Student: The target is the zinc-dependent sulfurtransferase SufU: MDAAALYQKQILALAREARASKRLDEPMHTASARNPTCGDRVTVDLNTDDDGRISAMGAKVEGCALCEAATGLMLTTMAGQRLSDTARFQDEITDWLEGKSDDTAIDGQDSFIPVKSFSARHGCVTLPFRALGKAAPKE

The starting nanobody is: EVQLVESGGGLVQAGGSLRLSCAASGSISDDVNMGWYRQAPGKQRVVVASILSGGAAFYSNSVKGRFTISRDNAKNTVYLQMNSLKPEDTAVYYCWLFDGSGKFYWGQGTQVTVSS

Predicted starting complex, target first:
């Protein structure tokens, strides 16, 4: 399997996770973000435990397959993270997409390597993390 | 309710290998994702590997090429093969499971210590 086919398979697997996700009933935290360029929207629901760690998540994506895949990446990597620590992901992923950093912030981020050269698509990848950042309490 | 039990941790010299196992029991749906995160002393938890119900695997950059995640769906068990271990891999390793309702579960953890 060549590199392009591997990235496509990984993107599709992550997008399936987002499409399978359901909104939470009565979530402790909810936020939405919209990509003004294409109109994509991600809504993120989450619950935290007594230590402030993410114990449940749900999402709804109204958007393209890349936005779905990025939402799937969020859903599969936030296990046990403190909600207050997640605000950094939007900026770290943006810097990586733009080539300002070679460091990935979360596992599976390399699935989006082909997107780095398509700057018009970067907003699709960051959108769920923008929603996540809005859900986090300000300090 | 889902219960996760990790095993296979221990003390190993740098360059060595360990294989972690995590058995899930209880009311487990067919389409669950599983994985591993680790927490070193004084550090934040980080997810290091995940495997989706369909078998797609994802890794953090720090372990890619050295660690391999796999699952045995008949046993509801996930494995982490850790090769070329480094002192910076020293941490408590926790198994996690994400079910179809959106809930995360995690185990009690197993200590991995890599000596120089």
């Amino acid at each position: 399997m060549d590199a392009a086919a591997l990235y496509q398979k990984q993107i599709l697997a992550l997008a399936r996770e987002a499409r399978a996700s359901k909104r939470l009933d009565e979530p402790m935290h909810t936020a939405s973000a919209r990509n003004p360029t294409c109109g994509d929207r991600v809504t993120v629901d989450l619950n935290t435990d007594d230590d402030g760690r993410i114990s449940a998540m749900g999402a709804k994506v109204e958007g393209c397959a890349l936005c779905e895949a990025a939402t799937g990446l969020m859903l599969t990597t936030m296990a046990g993270q403190r909600l207050s620590d997640t605000a950094r992901f939007q900026d770290e992923i943006t810097d990586w997409l733009e080539g300002k950093s070679d460091d990935t912030a979360i596992d599976g981020q390399d699935s989006f390597i082909p997107v780095k050269s398509f700057s018009a698509r970067h907003g699709c990848v960051t959108l769920p993390f923008r929603a996540l950042g809005k859900a986090a309490p300000k300090e | 309710e889902v219960q996760l039990v990790e095993s296979g941790g221990g003390l190993v010299q740098a360059g060595g290998s360990l294989r972690l196992s995590c058995a899930a029991s209880g009311s487990i749906s067919d389409d669950v994702n599983m994985g591993w995160y680790r927490q070193a002393p004084g550090k934040q938890r980080v997810v290091v590997a995940s495997i989706l119900s369909g078998g797609a695997a994802f890794y953090s950059n720090s372990v890619k090429g050295r660690f391999t995640i796999s699952r045995d769906n008949a046993k509801n068990t996930v494995y982490l093969q850790m090769n070329s271990l480094k002192p910076e891999d020293t941490a408590v390793y926790y198994c996690w499971l994400f079910d179809g309702s959106g809930k995360f579960y995690w185990g009690q953890g197993t200590q991995v210590t890599v000596s120089s």

How does it sit, numbering each chain sequentially?

Tutor: The binder's CDR3 pairs backbone to backbone with a target strand, Gly102 with target Met57 and Phe104 with target Ser55. In CDR2, Leu52 and Phe58 rest against helices, while framework Lys64 forms a salt bridge with target Asp110. All structures and binding effects here are computed, with no experimental test.

Student: What does p.Asp31Gln do in the binder?

Tutor: It ranks worse than the start, which remains the running best. Neither side chain at this CDR1 position touches the target steadily, so the contacts don't explain the decline.

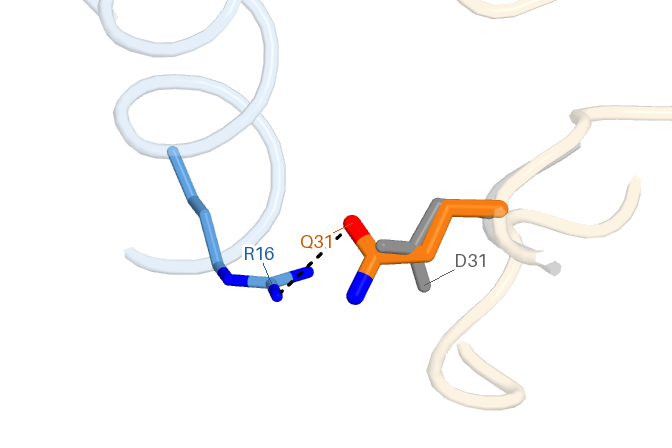
Mutation p.Asp31Gln near target Arg16, with the old side chain gray, the new one orange and the target blue. These views use one predicted model apiece and draw its polar contacts as dashes; only those that persist from model to model count as bonds in the text.

Student: And p.Phe98Tyr, in CDR3?

Tutor: Predicted affinity is higher, making this the running best. Phenylalanine lay against target Leu75, whereas tyrosine hydrogen-bonds to the backbone of target Met57. The added hydroxyl probably helps fasten the loop to the strand. Binder Ser50 also gains a hydrogen bond to target Asp107.

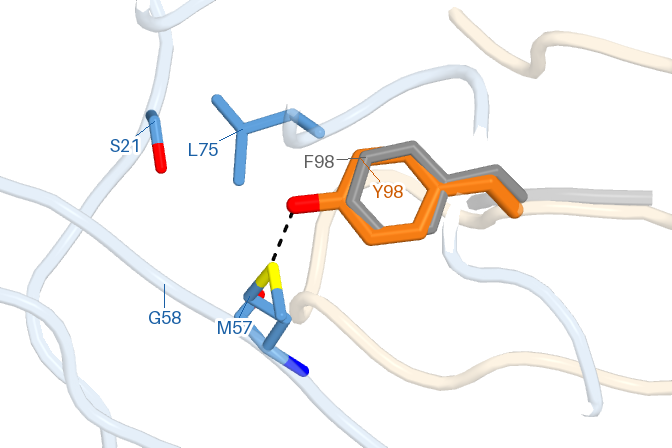
Mutation p.Phe98Tyr with target Ser21, Met57, Gly58 and Leu75.

Student: What about p.Leu52Gly?

Tutor: It is predicted to destabilize the complex greatly and is dropped. Leucine touched target Ala13, Glu17 and Thr76. The variant cannot be placed reliably, but glycine presumably leaves a gap there and loosens CDR2.

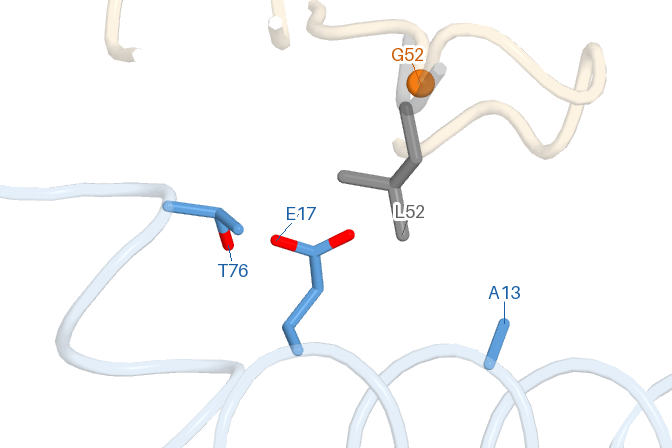
Mutation p.Leu52Gly overlaid on the earlier pose, with target Ala13, Glu17 and Thr76.

Student: How does p.Phe58Leu fare?

Tutor: The predicted effect is negative, so phenylalanine stays. Its ring covered target Gln10, Leu14 and Gly108, while leucine only grazes Gln10, Leu14 and Thr76. In this setting, the smaller side chain seems to fill the space less well.

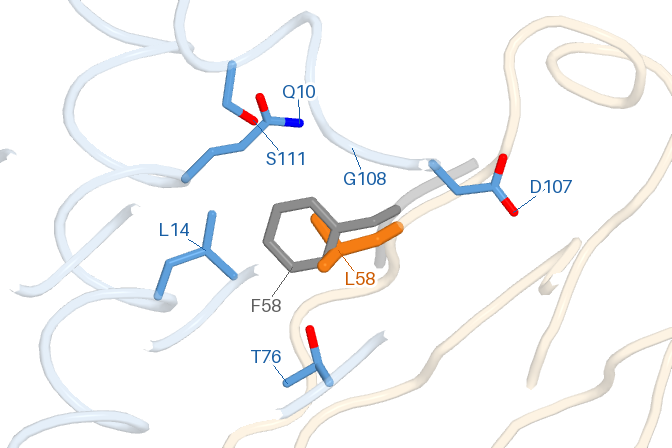
Mutation p.Phe58Leu with target Gln10, Leu14, Thr76 and Gly108.

Student: And p.Phe104Tyr?

Tutor: It is predicted to stabilize the complex and joins the running best. The ring still lies along target Ile54 to Met57 and Ala79, losing Met78, and the backbone pairing holds. A new hydrogen bond reaches the backbone of target Leu75, suggesting that a hydroxyl again adds a polar anchor.

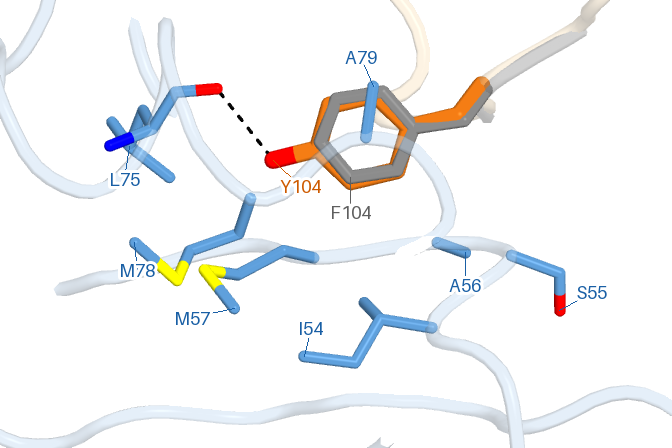
Mutation p.Phe104Tyr with target Ile54 to Met57, Leu75, Met78 and Ala79.

Student: What happens with p.Ser50Arg + p.Phe58Tyr + p.Tyr98Leu + p.Tyr104Gln?

Tutor: This variant ranks far worse and is discarded. The binder shifts, and the hydrogen bonds from both CDR3 tyrosines vanish: Leu98 touches only target Thr76, and Gln104 only target Ala79. Binder Arg50 and Tyr58 bond to the target backbone at Thr76 and Gln10, respectively. Losing the rings may outweigh those gains, though no mutation is isolated.

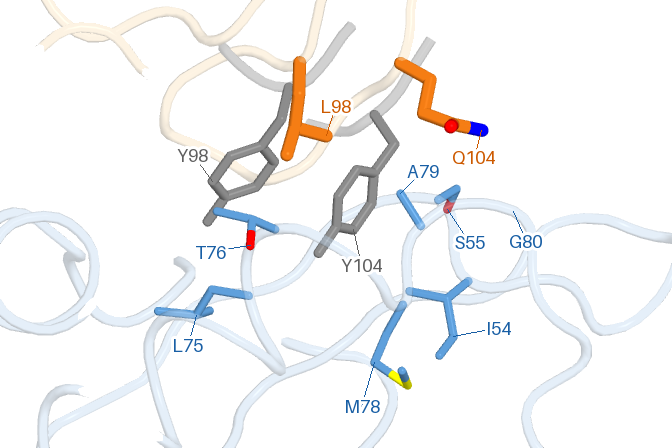
Mutations p.Tyr104Gln + p.Tyr98Leu with target Ser55, Leu75, Thr76 and Ala79.

Student: What of p.Val32Leu?

Tutor: Predicted affinity is about the same, and valine stays. Neither residue makes a lasting target contact, so the extra bulk in CDR1 apparently goes unused.

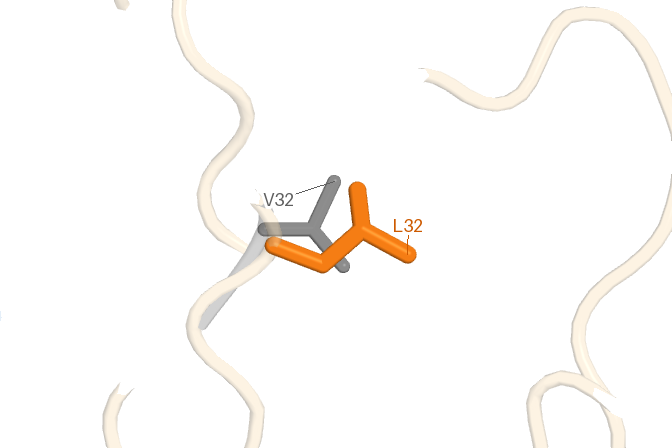
Mutation p.Val32Leu, with no target residue close enough to draw.

Student: And p.Ser50Asn + p.Tyr98Trp + p.Ser101Asp + p.Gly102Ser?

Tutor: Together they are expected to hurt badly, and none is kept. Binder Asp101 gains a salt bridge with target Lys22, and position 50 trades its bond to target Asp107 for one to the Thr76 backbone. Binder Trp98 leans on target Leu75 and Thr76, but positions 98 and 102 both lose their hydrogen bonds to target Met57. That loss is a plausible cause, though the effects cannot be separated.

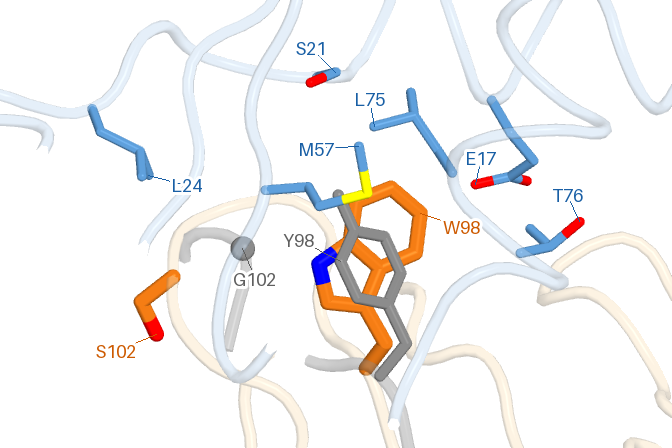
Mutations p.Tyr98Trp + p.Gly102Ser with target Met57, Leu75 and Thr76.

Student: How about p.Lys103Gln?

Tutor: The predicted effect is neutral, leaving the running best unchanged. Lysine brushed target Ser55 and Ala56, while glutamine hydrogen-bonds to the Ser55 backbone. That bond may merely repay the cost of displacing water.

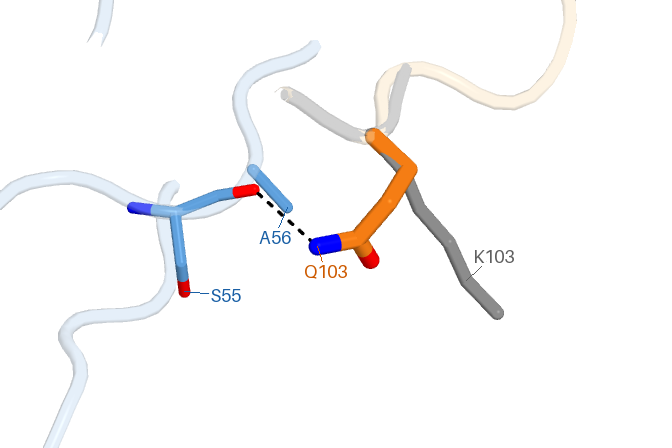
Mutation p.Lys103Gln with target Ser55 and Ala56.

Student: What does p.Tyr98Val do?

Tutor: Predicted affinity is lower, so tyrosine remains. In the running best it bonds to target Met57 and touches Leu75. Valine makes no steady contact, probably because it is too short.

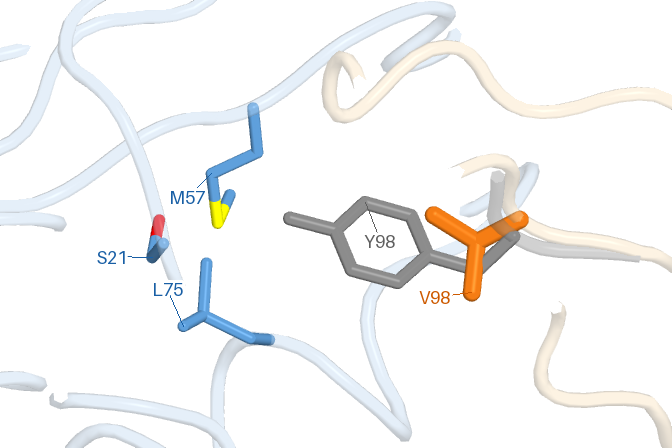
Mutation p.Tyr98Val with target Ser21, Met57 and Leu75.

Student: And p.Ala56Val, in the binder's CDR2?

Tutor: It ranks about level and is not adopted. Alanine skimmed target Ala13, and valine settles against Lys9, Gln10 and Ala13, but the added contact brings no evident benefit alone.

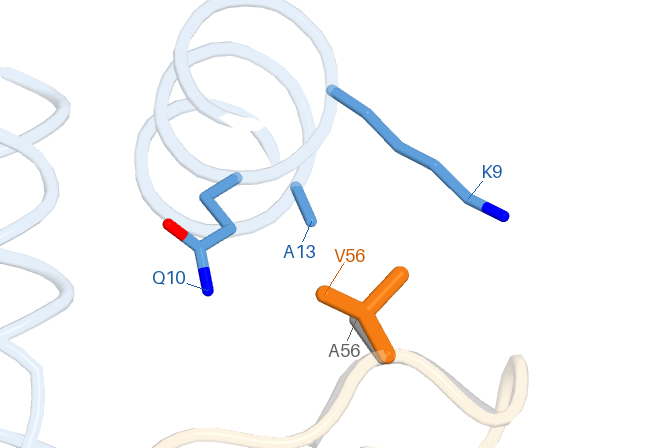
Mutation p.Ala56Val with target Lys9, Gln10 and Ala13.

Student: What about p.Gly100Ser?

Tutor: It is expected neither to help nor to hurt, and glycine stays. This CDR3 position has no steady target partner with either residue.

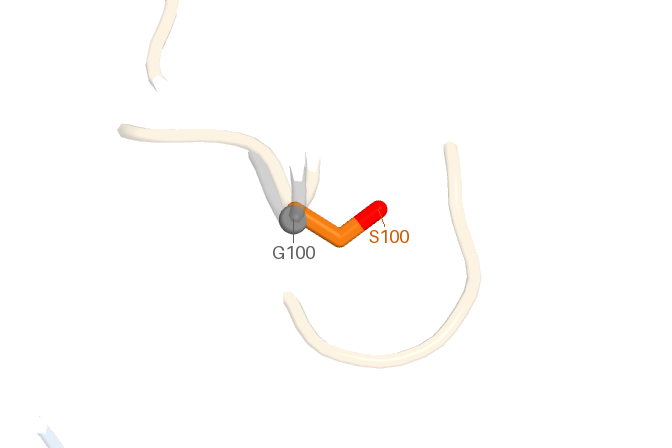
Mutation p.Gly100Ser, with no target residue near enough to show.

Student: How does p.Leu52Thr + p.Phe58Tyr + p.Gly102Asp + p.Tyr104Ser compare?

Tutor: Predicted affinity is far lower, and the set is rejected. No trustworthy placement emerges, so the new contacts are unknown. Shrinking binder Leu52 and Tyr104 plausibly strips packing from both helices and strand, but the other mutations may contribute.

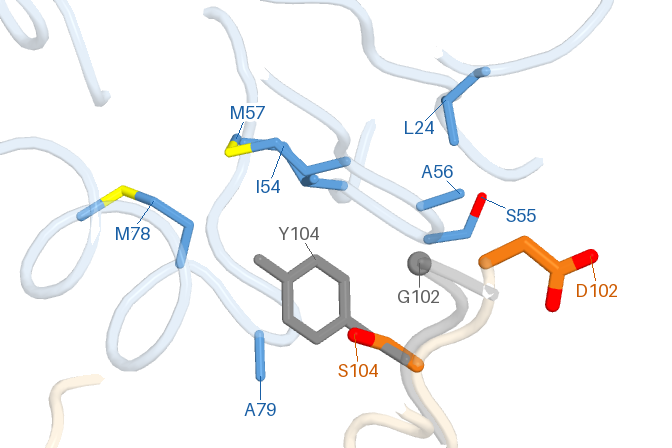
Mutations p.Tyr104Ser + p.Gly102Asp overlaid on the earlier pose, with target Leu24, Ser55, Met57 and Ala79.

Student: And p.Gly102Arg?

Tutor: It ranks worse, so glycine is retained. The backbone bond to target Met57 survives, leaving no clear explanation in the contacts. Perhaps the loop prefers glycine's small size and flexibility.

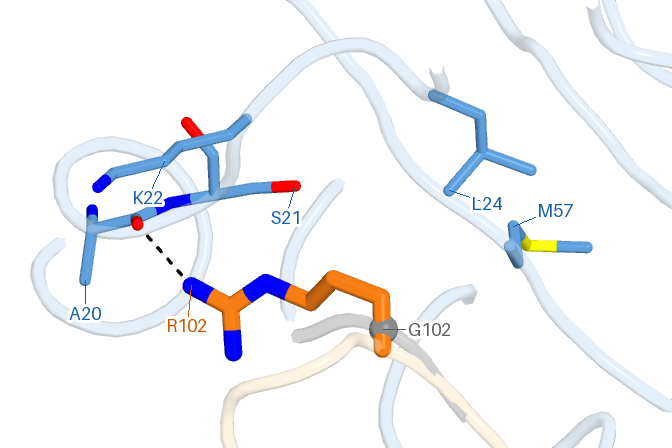
Mutation p.Gly102Arg with target Ser21, Lys22, Leu24 and Met57.

Student: What happens with p.Asn33Ser + p.Ala56Val + p.Phe58Leu + p.Lys103Gln?

Tutor: The predicted effect is positive, and this becomes the running best. Binder Ser33 preserves asparagine's hydrogen bond to target Glu17, which binder Ser53 now bonds too. Binder Val56 spreads onto target Lys9, Gln10 and Ala13, while Leu58 holds target Gln10 and Leu14 but loses Gly108. Binder Leu52 also reaches target Leu14, and Gln103 bonds to the target's Ser55 backbone.

Alone, p.Ala56Val and p.Lys103Gln were neutral and p.Phe58Leu ranked worse. The combination may fit the helix more closely, but p.Asn33Ser never appears alone, so it cannot take the credit.

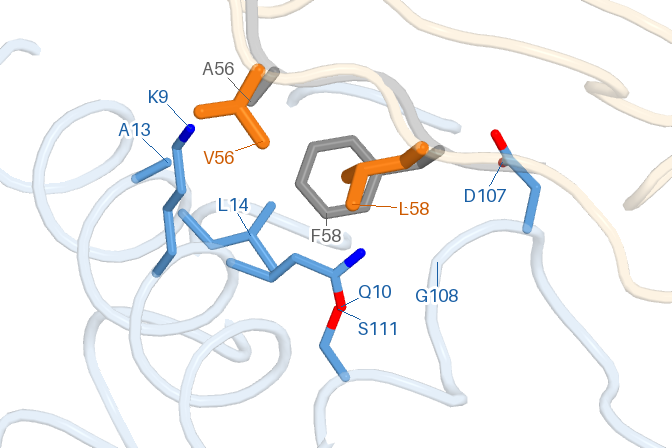
Mutations p.Phe58Leu + p.Ala56Val with target Lys9, Gln10, Ala13 and Leu14.

Student: Which design is best overall?

Tutor: The one carrying p.Asn33Ser + p.Ala56Val + p.Phe58Leu + p.Phe98Tyr + p.Lys103Gln + p.Phe104Tyr. It ranks far better than the start, with a confidently predicted interface.

Its sequence is: EVQLVESGGGLVQAGGSLRLSCAASGSISDDVSMGWYRQAPGKQRVVVASILSGGVALYSNSVKGRFTISRDNAKNTVYLQMNSLKPEDTAVYYCWLYDGSGQYYWGQGTQVTVSS

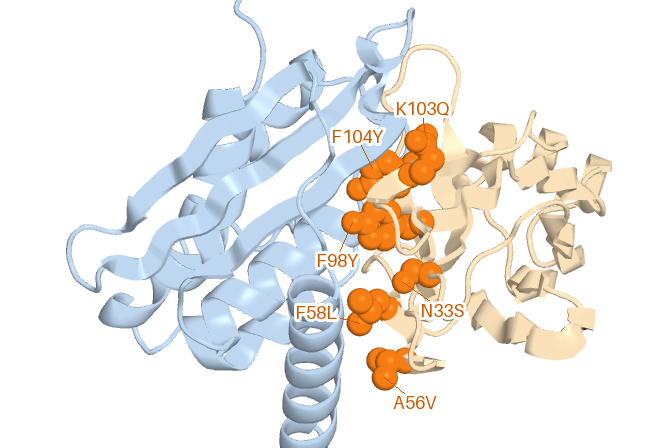
The final complex, with the target pale blue, the binder pale orange and side chains differing from the start as orange spheres.

Student: So what does this target want from a binder?

Tutor: The predictions favor tyrosines at binder positions 98 and 104, combining ring packing with hydrogen bonds to the target backbone at Met57 and Leu75, and glycine at 102 beside the strand. Against the helices they favor hydrophobic Leu52, with a hydrogen-bonding side chain at 33 facing target Glu17. Binder position 58 suits phenylalanine, or leucine when accompanied by Ser33, Val56 and Gln103.

They argue against shrinking binder Leu52 or Tyr98, putting arginine at 102 or glutamine at 31, and, on evidence from combinations only, removing the ring at 104. An extra contact alone need not raise predicted affinity, so the safer course is to preserve both the strand pairing and the helix packing.